Researcher: The target is a hemerythrin family protein from Clostridia: MKALFTPSLLTGDEMIDTHHKELFKRANDLFESIENKESAEKVQETLGFLADYTTYHFSEEEKLMEEVQYPKTEDHKKMHAALVEDVKNLALKLAAEGPTKDFEDQVNQKVVEWLYTHIKVNDQELAEYKNVRSQMDNLQ

The starting minibinder is: QSKLEKKEKKLKKFFKLQKLFEKYLKRMKERSEEYGDYELSEEEYRKTVEAVYEIIEKVLEKILKSQ

Structure prediction before any mutation:
């Protein structure tokens, strides 16, 4: 399993794009730990790194939304909270059942595919809004 | 140099940016239609349009009031 960060996922915002690349890297580290049959402890640690960076990235993105008074801030935050909950449920699943193929498939479906759609629909829109809003504000 | 020339330059940039904001709103609606699992309600779209035009109007007022 591999999460591919393609150029089509770029938002044009340096901070957001850097964070998104790191998220995909950490998802791949998790897939590799499972495929290399690393210990359950190591797989759990790798999921923890992904979860921690997800929380960090969403916190930074939400700060950005507040800074630019993004009209869709509250809807965007709800989407972030939903992923955080799904990652928590994946951690519980991993602890209960181990790093099965079903677990790997659920990570791909609930995190990687979710990120792809969220970036294409929501984060590219946020980056576009920020760019225009910043230029408008600089006209004052 | 003149206050009029500076105001004219700001207005030209303003209208260009207004056009970009309007494209942003159009792309927001198009993305909602393209990704069927993501649904933008009519109320959410209307509120976003209103917020964007409020910003546009405030910036225009500041440019015009700059003497």
């Amino acid at each position: 399993m591999k999460a591919l960060f393609t150029p089509s996922l770029l938002t044009g915002d340096e901070m957001i794009d850097t964070h998104h690349k790191e998220l995909f890297k950490r998802a791949n580290d998790l897939f590799e730990s499972i495929e290399n049959k690393e210990s359950a402890e190591k797989v759990q640690e790798t999921l923890g790194f992904l979860a921690d960076y997800t929380t960090y990235h969403f916190s930074e993105e939400e700060k950005l939304m507040e800074e630019v008074q993004y009209p869709k801030t509250e809807d965007h935050k709800k989407m972030h909270a939903a992923l955080v909950e799904d990652v928590k449920n994946l951690a519980l699943k991993l602890a209960a059942e181990g790093p099965t193929k079903d677990f790997e498939d659920q990570v791909n479906q609930k995190v990687v595919e979710w990120l792809y759609t969220h970036i294409k629909v929501n984060d590219q829109e946020l980056a576009e809004y920020k760019n225009v809003r910043s230029q408008m504000d600089n006209l004052q | 140099q003149s206050k009029l020339e500076k105001k004219e330059k700001k207005l030209k940039k303003f209208f260009k940016l207004q056009k970009l904001f309007e494209k942003y709103l159009k792309r927001m609606k198009e993305r909602s239609e393209e990704y069927g699992d993501y649904e933008l309600s009519e109320e959410e779209y209307r509120k976003t349009v209103e917020a964007v035009y409020e910003i546009i109007e405030k910036v225009l007022e500041k440019i015009l009031k700059s003497q």

Where do they meet?

Modeller: Two binder helices and their connecting loop cover the target around Pro71 and from Lys120 to Gln140. Residues numbered 70 or above are the target's, and the rest are the binder's. Every structure and outcome here comes from computation, with nothing measured.

Researcher: Take methionine in place of Thr48 and aspartate in place of Ala51, both of which touch Pro71. How does this mutant stack up?

Modeller: Far behind the start, by prediction. Met48 adds Lys72, but Asp51 loses contact. A charge may suit the nonpolar proline ring poorly.

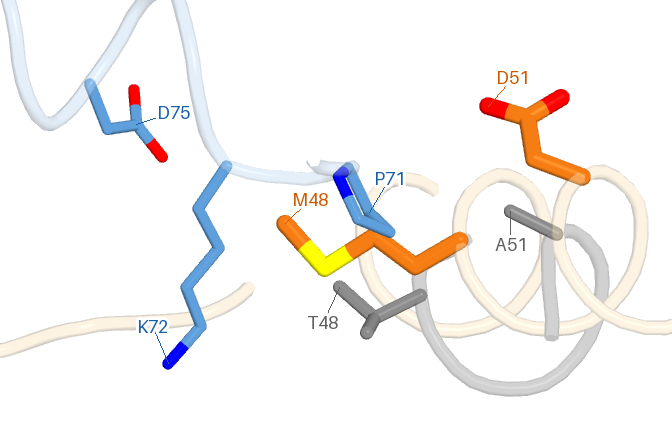
Met48 and Asp51 near Pro71, Lys72 and Asp75, with old side chains gray, new ones orange and target residues blue. Only one of the repeated predictions is pictured each time, with dashes for its possible hydrogen bonds; the description keeps to bonds found in a majority of the models.

Researcher: Next, leucine, methionine and glutamate replace Met28, Arg31 and Lys62. Met28 touches Lys72 and Glu125, Arg31 pairs with Glu128, and Lys62 meets Gln140. True or false: this outperforms the start.

Modeller: False, it is predicted to underperform badly, with no reliable placement. Removing two positive charges may hurt against this glutamate-bearing site.

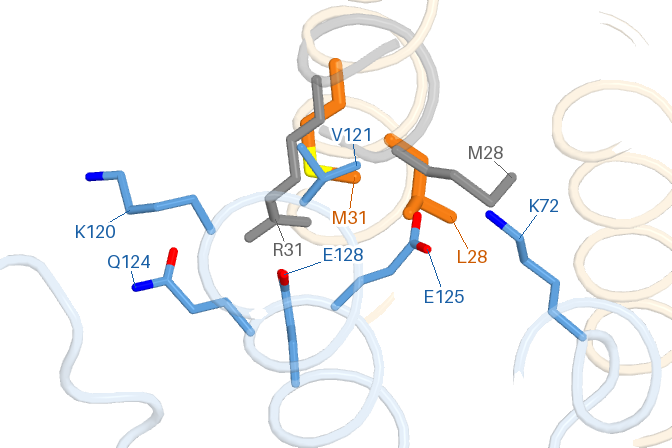
Met31 and Leu28, overlaid on the starting pose, near Lys72, Glu125 and Glu128.

Researcher: What happens with leucine in place of Met28 and serine in place of Glu44, which lies near the like-charged Asp75?

Modeller: Predicted binding stays level. Leu28 keeps Glu125 but loses Lys72, while Ser44 hydrogen-bonds to Asp75. A small loss and gain may cancel.

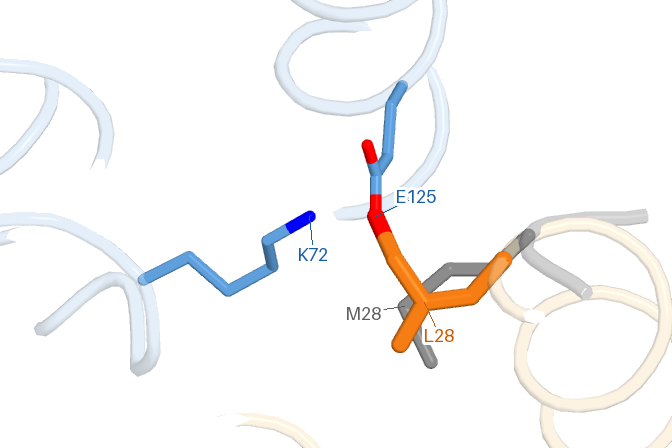
Leu28 with Lys72 and Glu125.

Researcher: Tyr35 rests on Lys120 and Val121, and Ile55 on Arg133. Is aspartate at 35 with alanine at 55 beneficial?

Modeller: No, it is predicted to be very detrimental, and the pose becomes uncertain. Both mutations remove packing surface, a likely cause.

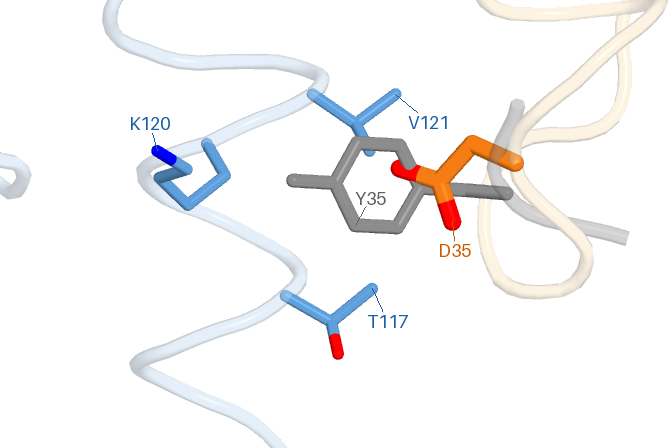
Asp35, overlaid on the starting pose, near Lys120 and Val121.

Researcher: Evaluate tryptophan in place of Phe21, with lysines in place of Arg27 and Met28. Phe21 contacts Tyr129, Val132, Arg133 and Met136; Arg27 pairs with Glu128.

Modeller: A worse binder, as modelled. Both lysines form salt bridges, but Trp21 loses Met136 and Lys28 approaches the positive Lys72. Either could be costly.

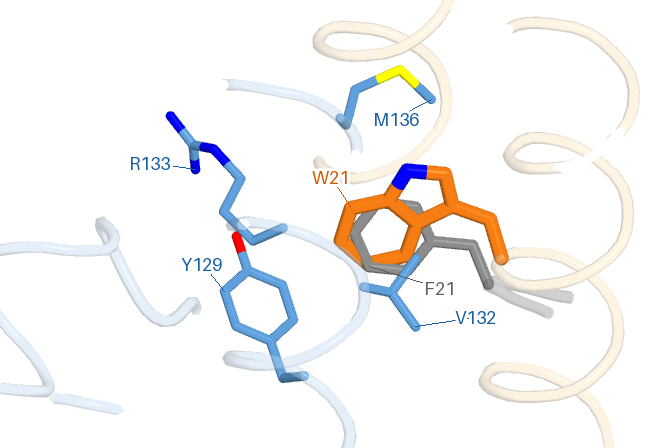
Trp21 with Tyr129, Val132, Arg133 and Met136.

Researcher: Lys13 touches Leu139, and Lys23 has no steady partner. Is binding stronger or weaker with phenylalanine at 13 and tyrosines in place of Lys23 and Ile55?

Modeller: Much weaker, by prediction. Tyr55 gains hydrogen bonds to Arg133 and Asp137, yet Ala51 and Val59 lose their contacts. Its bulk may displace the second helix.

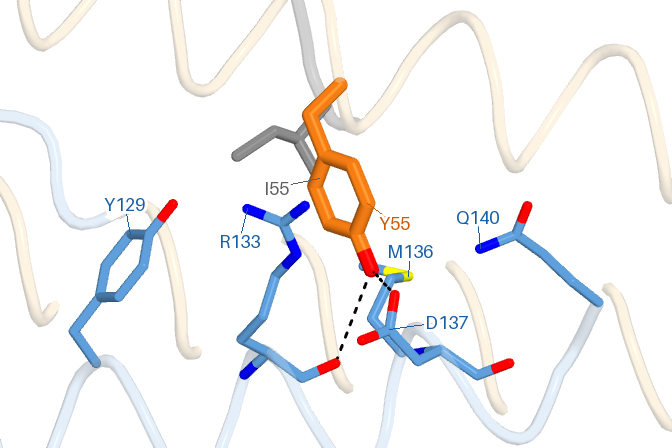
Tyr55 with Arg133, Met136 and Asp137.

Researcher: Leu40 only grazes Lys72. How does methionine there compare, alongside leucine in place of Met28 and glutamine in place of Glu44?

Modeller: It is predicted to fall behind. Met40 packs against Lys72 and Gln44 hydrogen-bonds to Asp75, while Val59 leaves Leu139. These contacts offer no clear explanation.

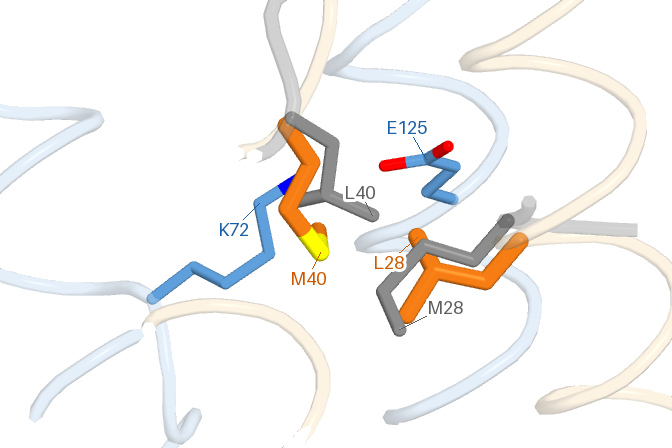
Leu28 and Met40 with Lys72 and Glu125.

Researcher: Tyr24 lies against Glu125, Glu128 and Tyr129. Would tryptophan there, plus leucine in place of Ile55 beside Arg133, outperform the running best?

Modeller: Yes, by a large predicted margin, making it the new running best. Trp24 also reaches Tyr70 and hydrogen-bonds to the Glu125 backbone, while Leu55 keeps Arg133. The larger ring and its NH plausibly help, though neither mutation is isolated.

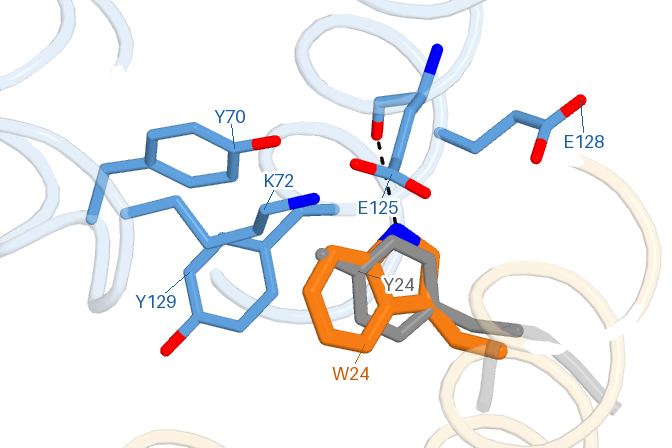
Trp24 with Tyr70, Glu125, Glu128 and Tyr129.

Researcher: On that background, what happens with phenylalanine in place of Met28 and valine in place of Ile63, which touches Leu139?

Modeller: Predicted binding deteriorates sharply. Both keep their partners, but Glu44 loses its recently gained salt bridge to Lys72. A rigid ring may crowd that corner.

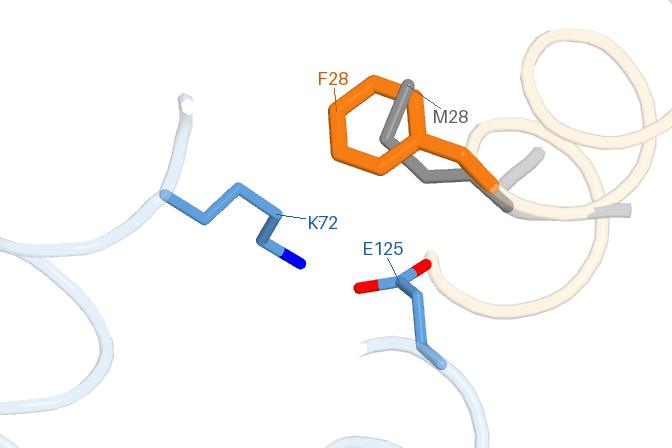
Phe28 with Lys72 and Glu125.

Researcher: Are valine, histidine and arginine in place of Lys13, Met28 and Glu44 beneficial? Glu44 currently pairs with Lys72.

Modeller: No, the expected effect is strongly detrimental. His28 hydrogen-bonds to Glu125, and Arg44 pairs with Asp75 but nears Lys78. Again, a ring at 28 may fit poorly.

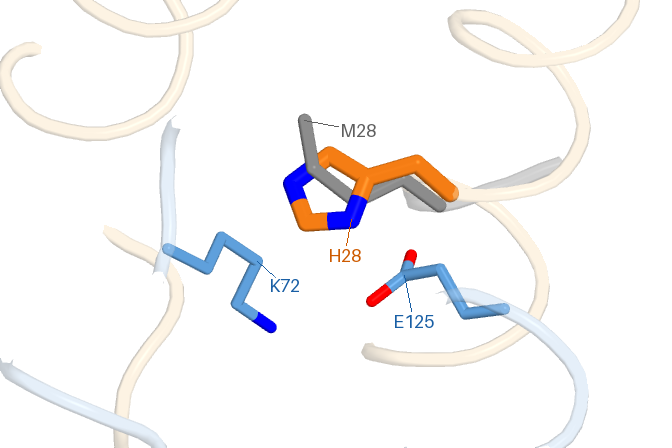
His28 with Lys72 and Glu125.

Researcher: Evaluate tyrosine in place of Phe14, which covers Met136 and Leu139, and proline in place of Leu17, which touches Gln135 and Met136.

Modeller: A far worse binder in the prediction. Tyr14 loses steady contact, and Pro17, though still touching the target, probably distorts the helix.

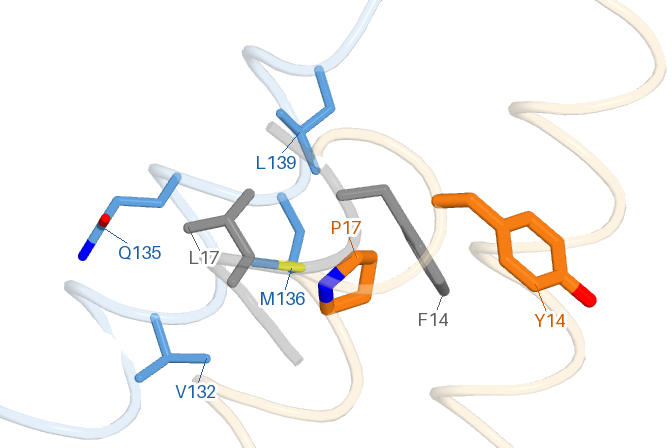
Pro17 and Tyr14 with Gln135, Met136 and Leu139.

Researcher: Now leucine, phenylalanine and asparagine replace Lys10, Trp24 and Arg31. Lys10 touches Leu139; Trp24 and Arg31 both meet Glu125 and Glu128. Stronger or weaker?

Modeller: Weaker, as computed. Leu10 adds Gln140, but Phe24 loses Tyr70 and the backbone hydrogen bond, and Asn31 cannot form a salt bridge. Those losses probably dominate.

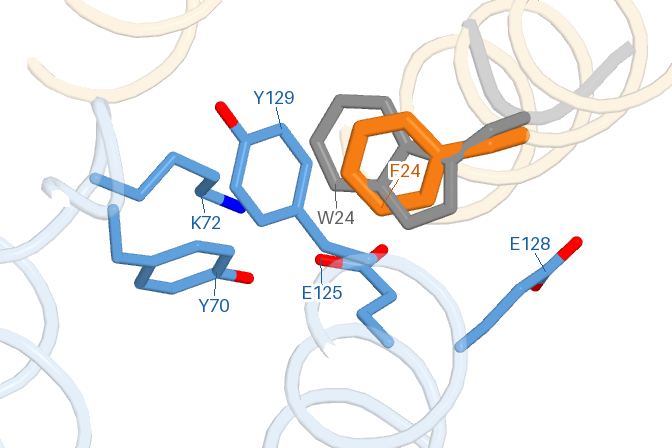
Phe24 with Tyr70, Glu125, Glu128 and Tyr129.

Researcher: How do arginine, aspartate and methionine in place of Trp24, Tyr35 and Ala51 stack up? Ala51 now only brushes Pro71.

Modeller: Far behind in the prediction, with no dependable docking. Losing two aromatic contacts at once is a plausible reason.

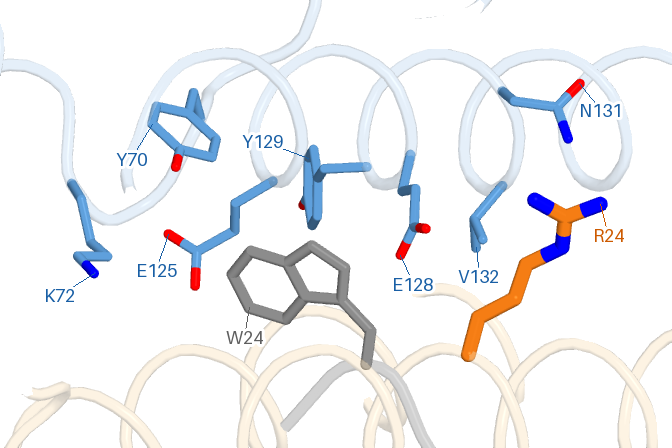
Arg24, overlaid on the running best's pose, near Tyr70, Glu125 and Glu128.

Researcher: True or false: asparagine, lysine and threonine in place of Met28, Leu40 and Leu55 outperform the running best. The originals lie by Lys72 and Arg133.

Modeller: False, they are expected to underperform. Asn28 hydrogen-bonds to Glu125, but Lys40 has no steady partner and Tyr38 leaves Met79 and Val121. Reduced nonpolar packing may be responsible.

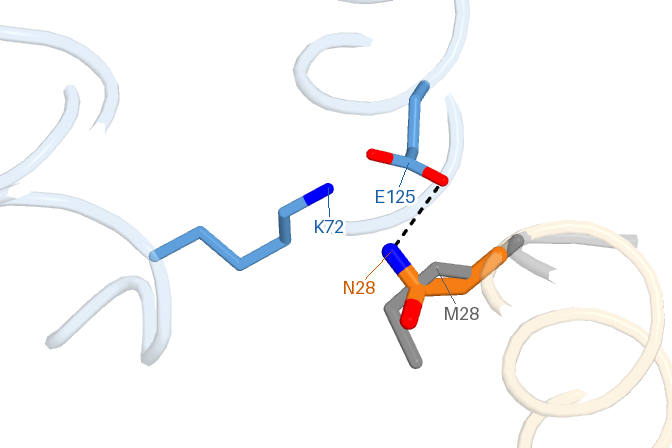
Asn28 with Lys72 and Glu125.

Researcher: What happens with phenylalanine in place of Leu17 and tryptophan in place of Phe21, both on Met136, plus methionine in place of the salt-bridged Arg31?

Modeller: Modelled binding deteriorates greatly. The bigger rings keep their partners, but Phe14 leaves Met136 and Met31 loses the polar bonds. Crowding and lost charge may both contribute.

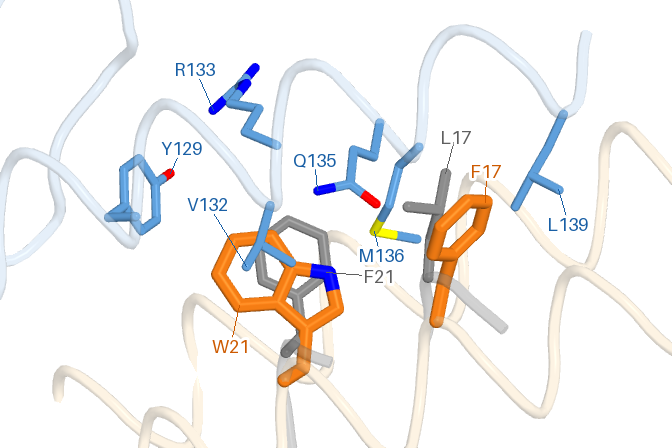
Trp21 and Phe17 with Val132, Met136 and Leu139.

Researcher: Is tyrosine in place of Lys10, beside Leu139, beneficial together with leucine in place of Val52, which skims Pro71 and Tyr129?

Modeller: No, it is predicted to be highly detrimental. No trustworthy pose emerges, so contacts cannot explain it.

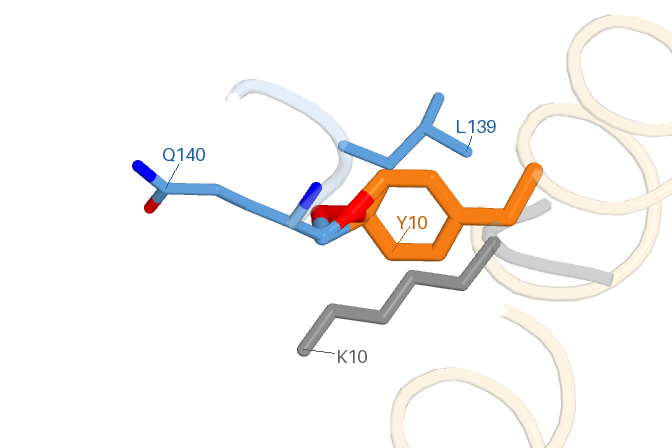
Tyr10, overlaid on the running best's pose, near Leu139 and Gln140.

Researcher: Evaluate lysine, tyrosine and arginine in place of Arg31, Glu39 and Glu44. Arg31 pairs with Glu128, Glu39 has no steady contact, and Glu44 sits between Lys72 and Asp75.

Modeller: A better binder by prediction, and the new running best. Lys31 pairs with Glu125, and Tyr39 packs against Val121 while hydrogen-bonding to Lys72 and Glu125. Arg44 pairs with Asp75 and bonds to the Pro71 backbone. Matched charges and an engaged loop probably help, but Arg44 also appears in a much poorer mutant, so credit stays shared.

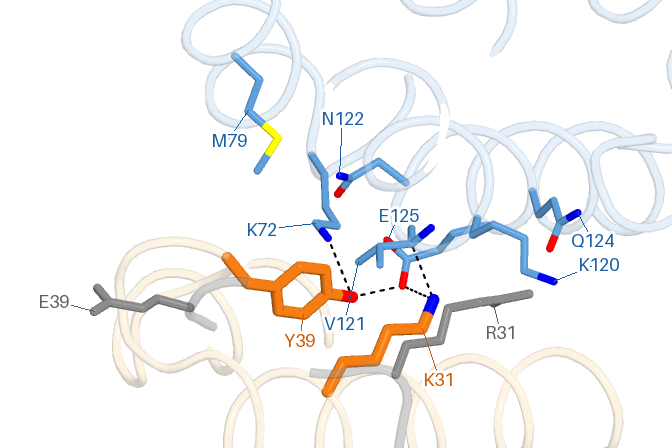
Lys31 and Tyr39 with Lys72, Val121 and Glu125.

Researcher: Which design is best overall?

Modeller: That one, predicted to bind far better than the start. It carries Trp24, Lys31, Tyr39, Arg44 and Leu55: QSKLEKKEKKLKKFFKLQKLFEKWLKRMKEKSEEYGDYYLSEERYRKTVEAVYELIEKVLEKILKSQ

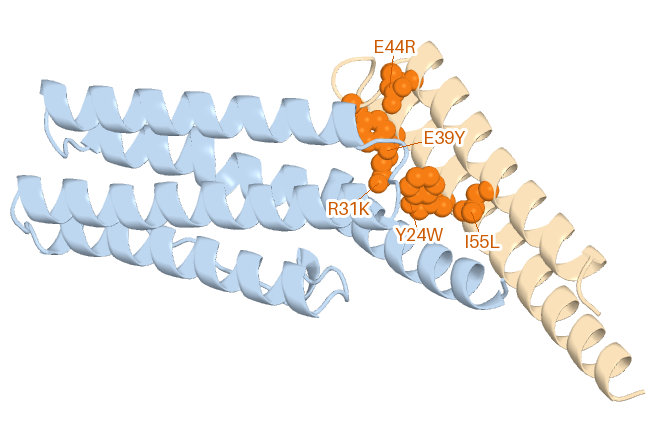
The final complex, target pale blue and binder pale orange, with changed side chains as orange spheres.

Researcher: What does this target want from a binder?

Modeller: The predictions favor nonpolar Phe14, Leu17, Leu20 and Phe21 along the target's Tyr129 to Leu139 stretch, with tryptophan at 24 reaching Tyr70 and the Glu125 backbone. They favor positive residues at 27, 31 and 44 facing Glu128, Glu125 and Asp75, tyrosines at 35 and 39 over Val121, a flexible nonpolar chain at 28, and a medium aliphatic one at 55.

Mutants fare worse when they carry rings at 28, tryptophan at 21, proline at 17, aspartate at 35 or 51, or an uncharged residue at 31. Each comes with other mutations, so these cautions are inferences.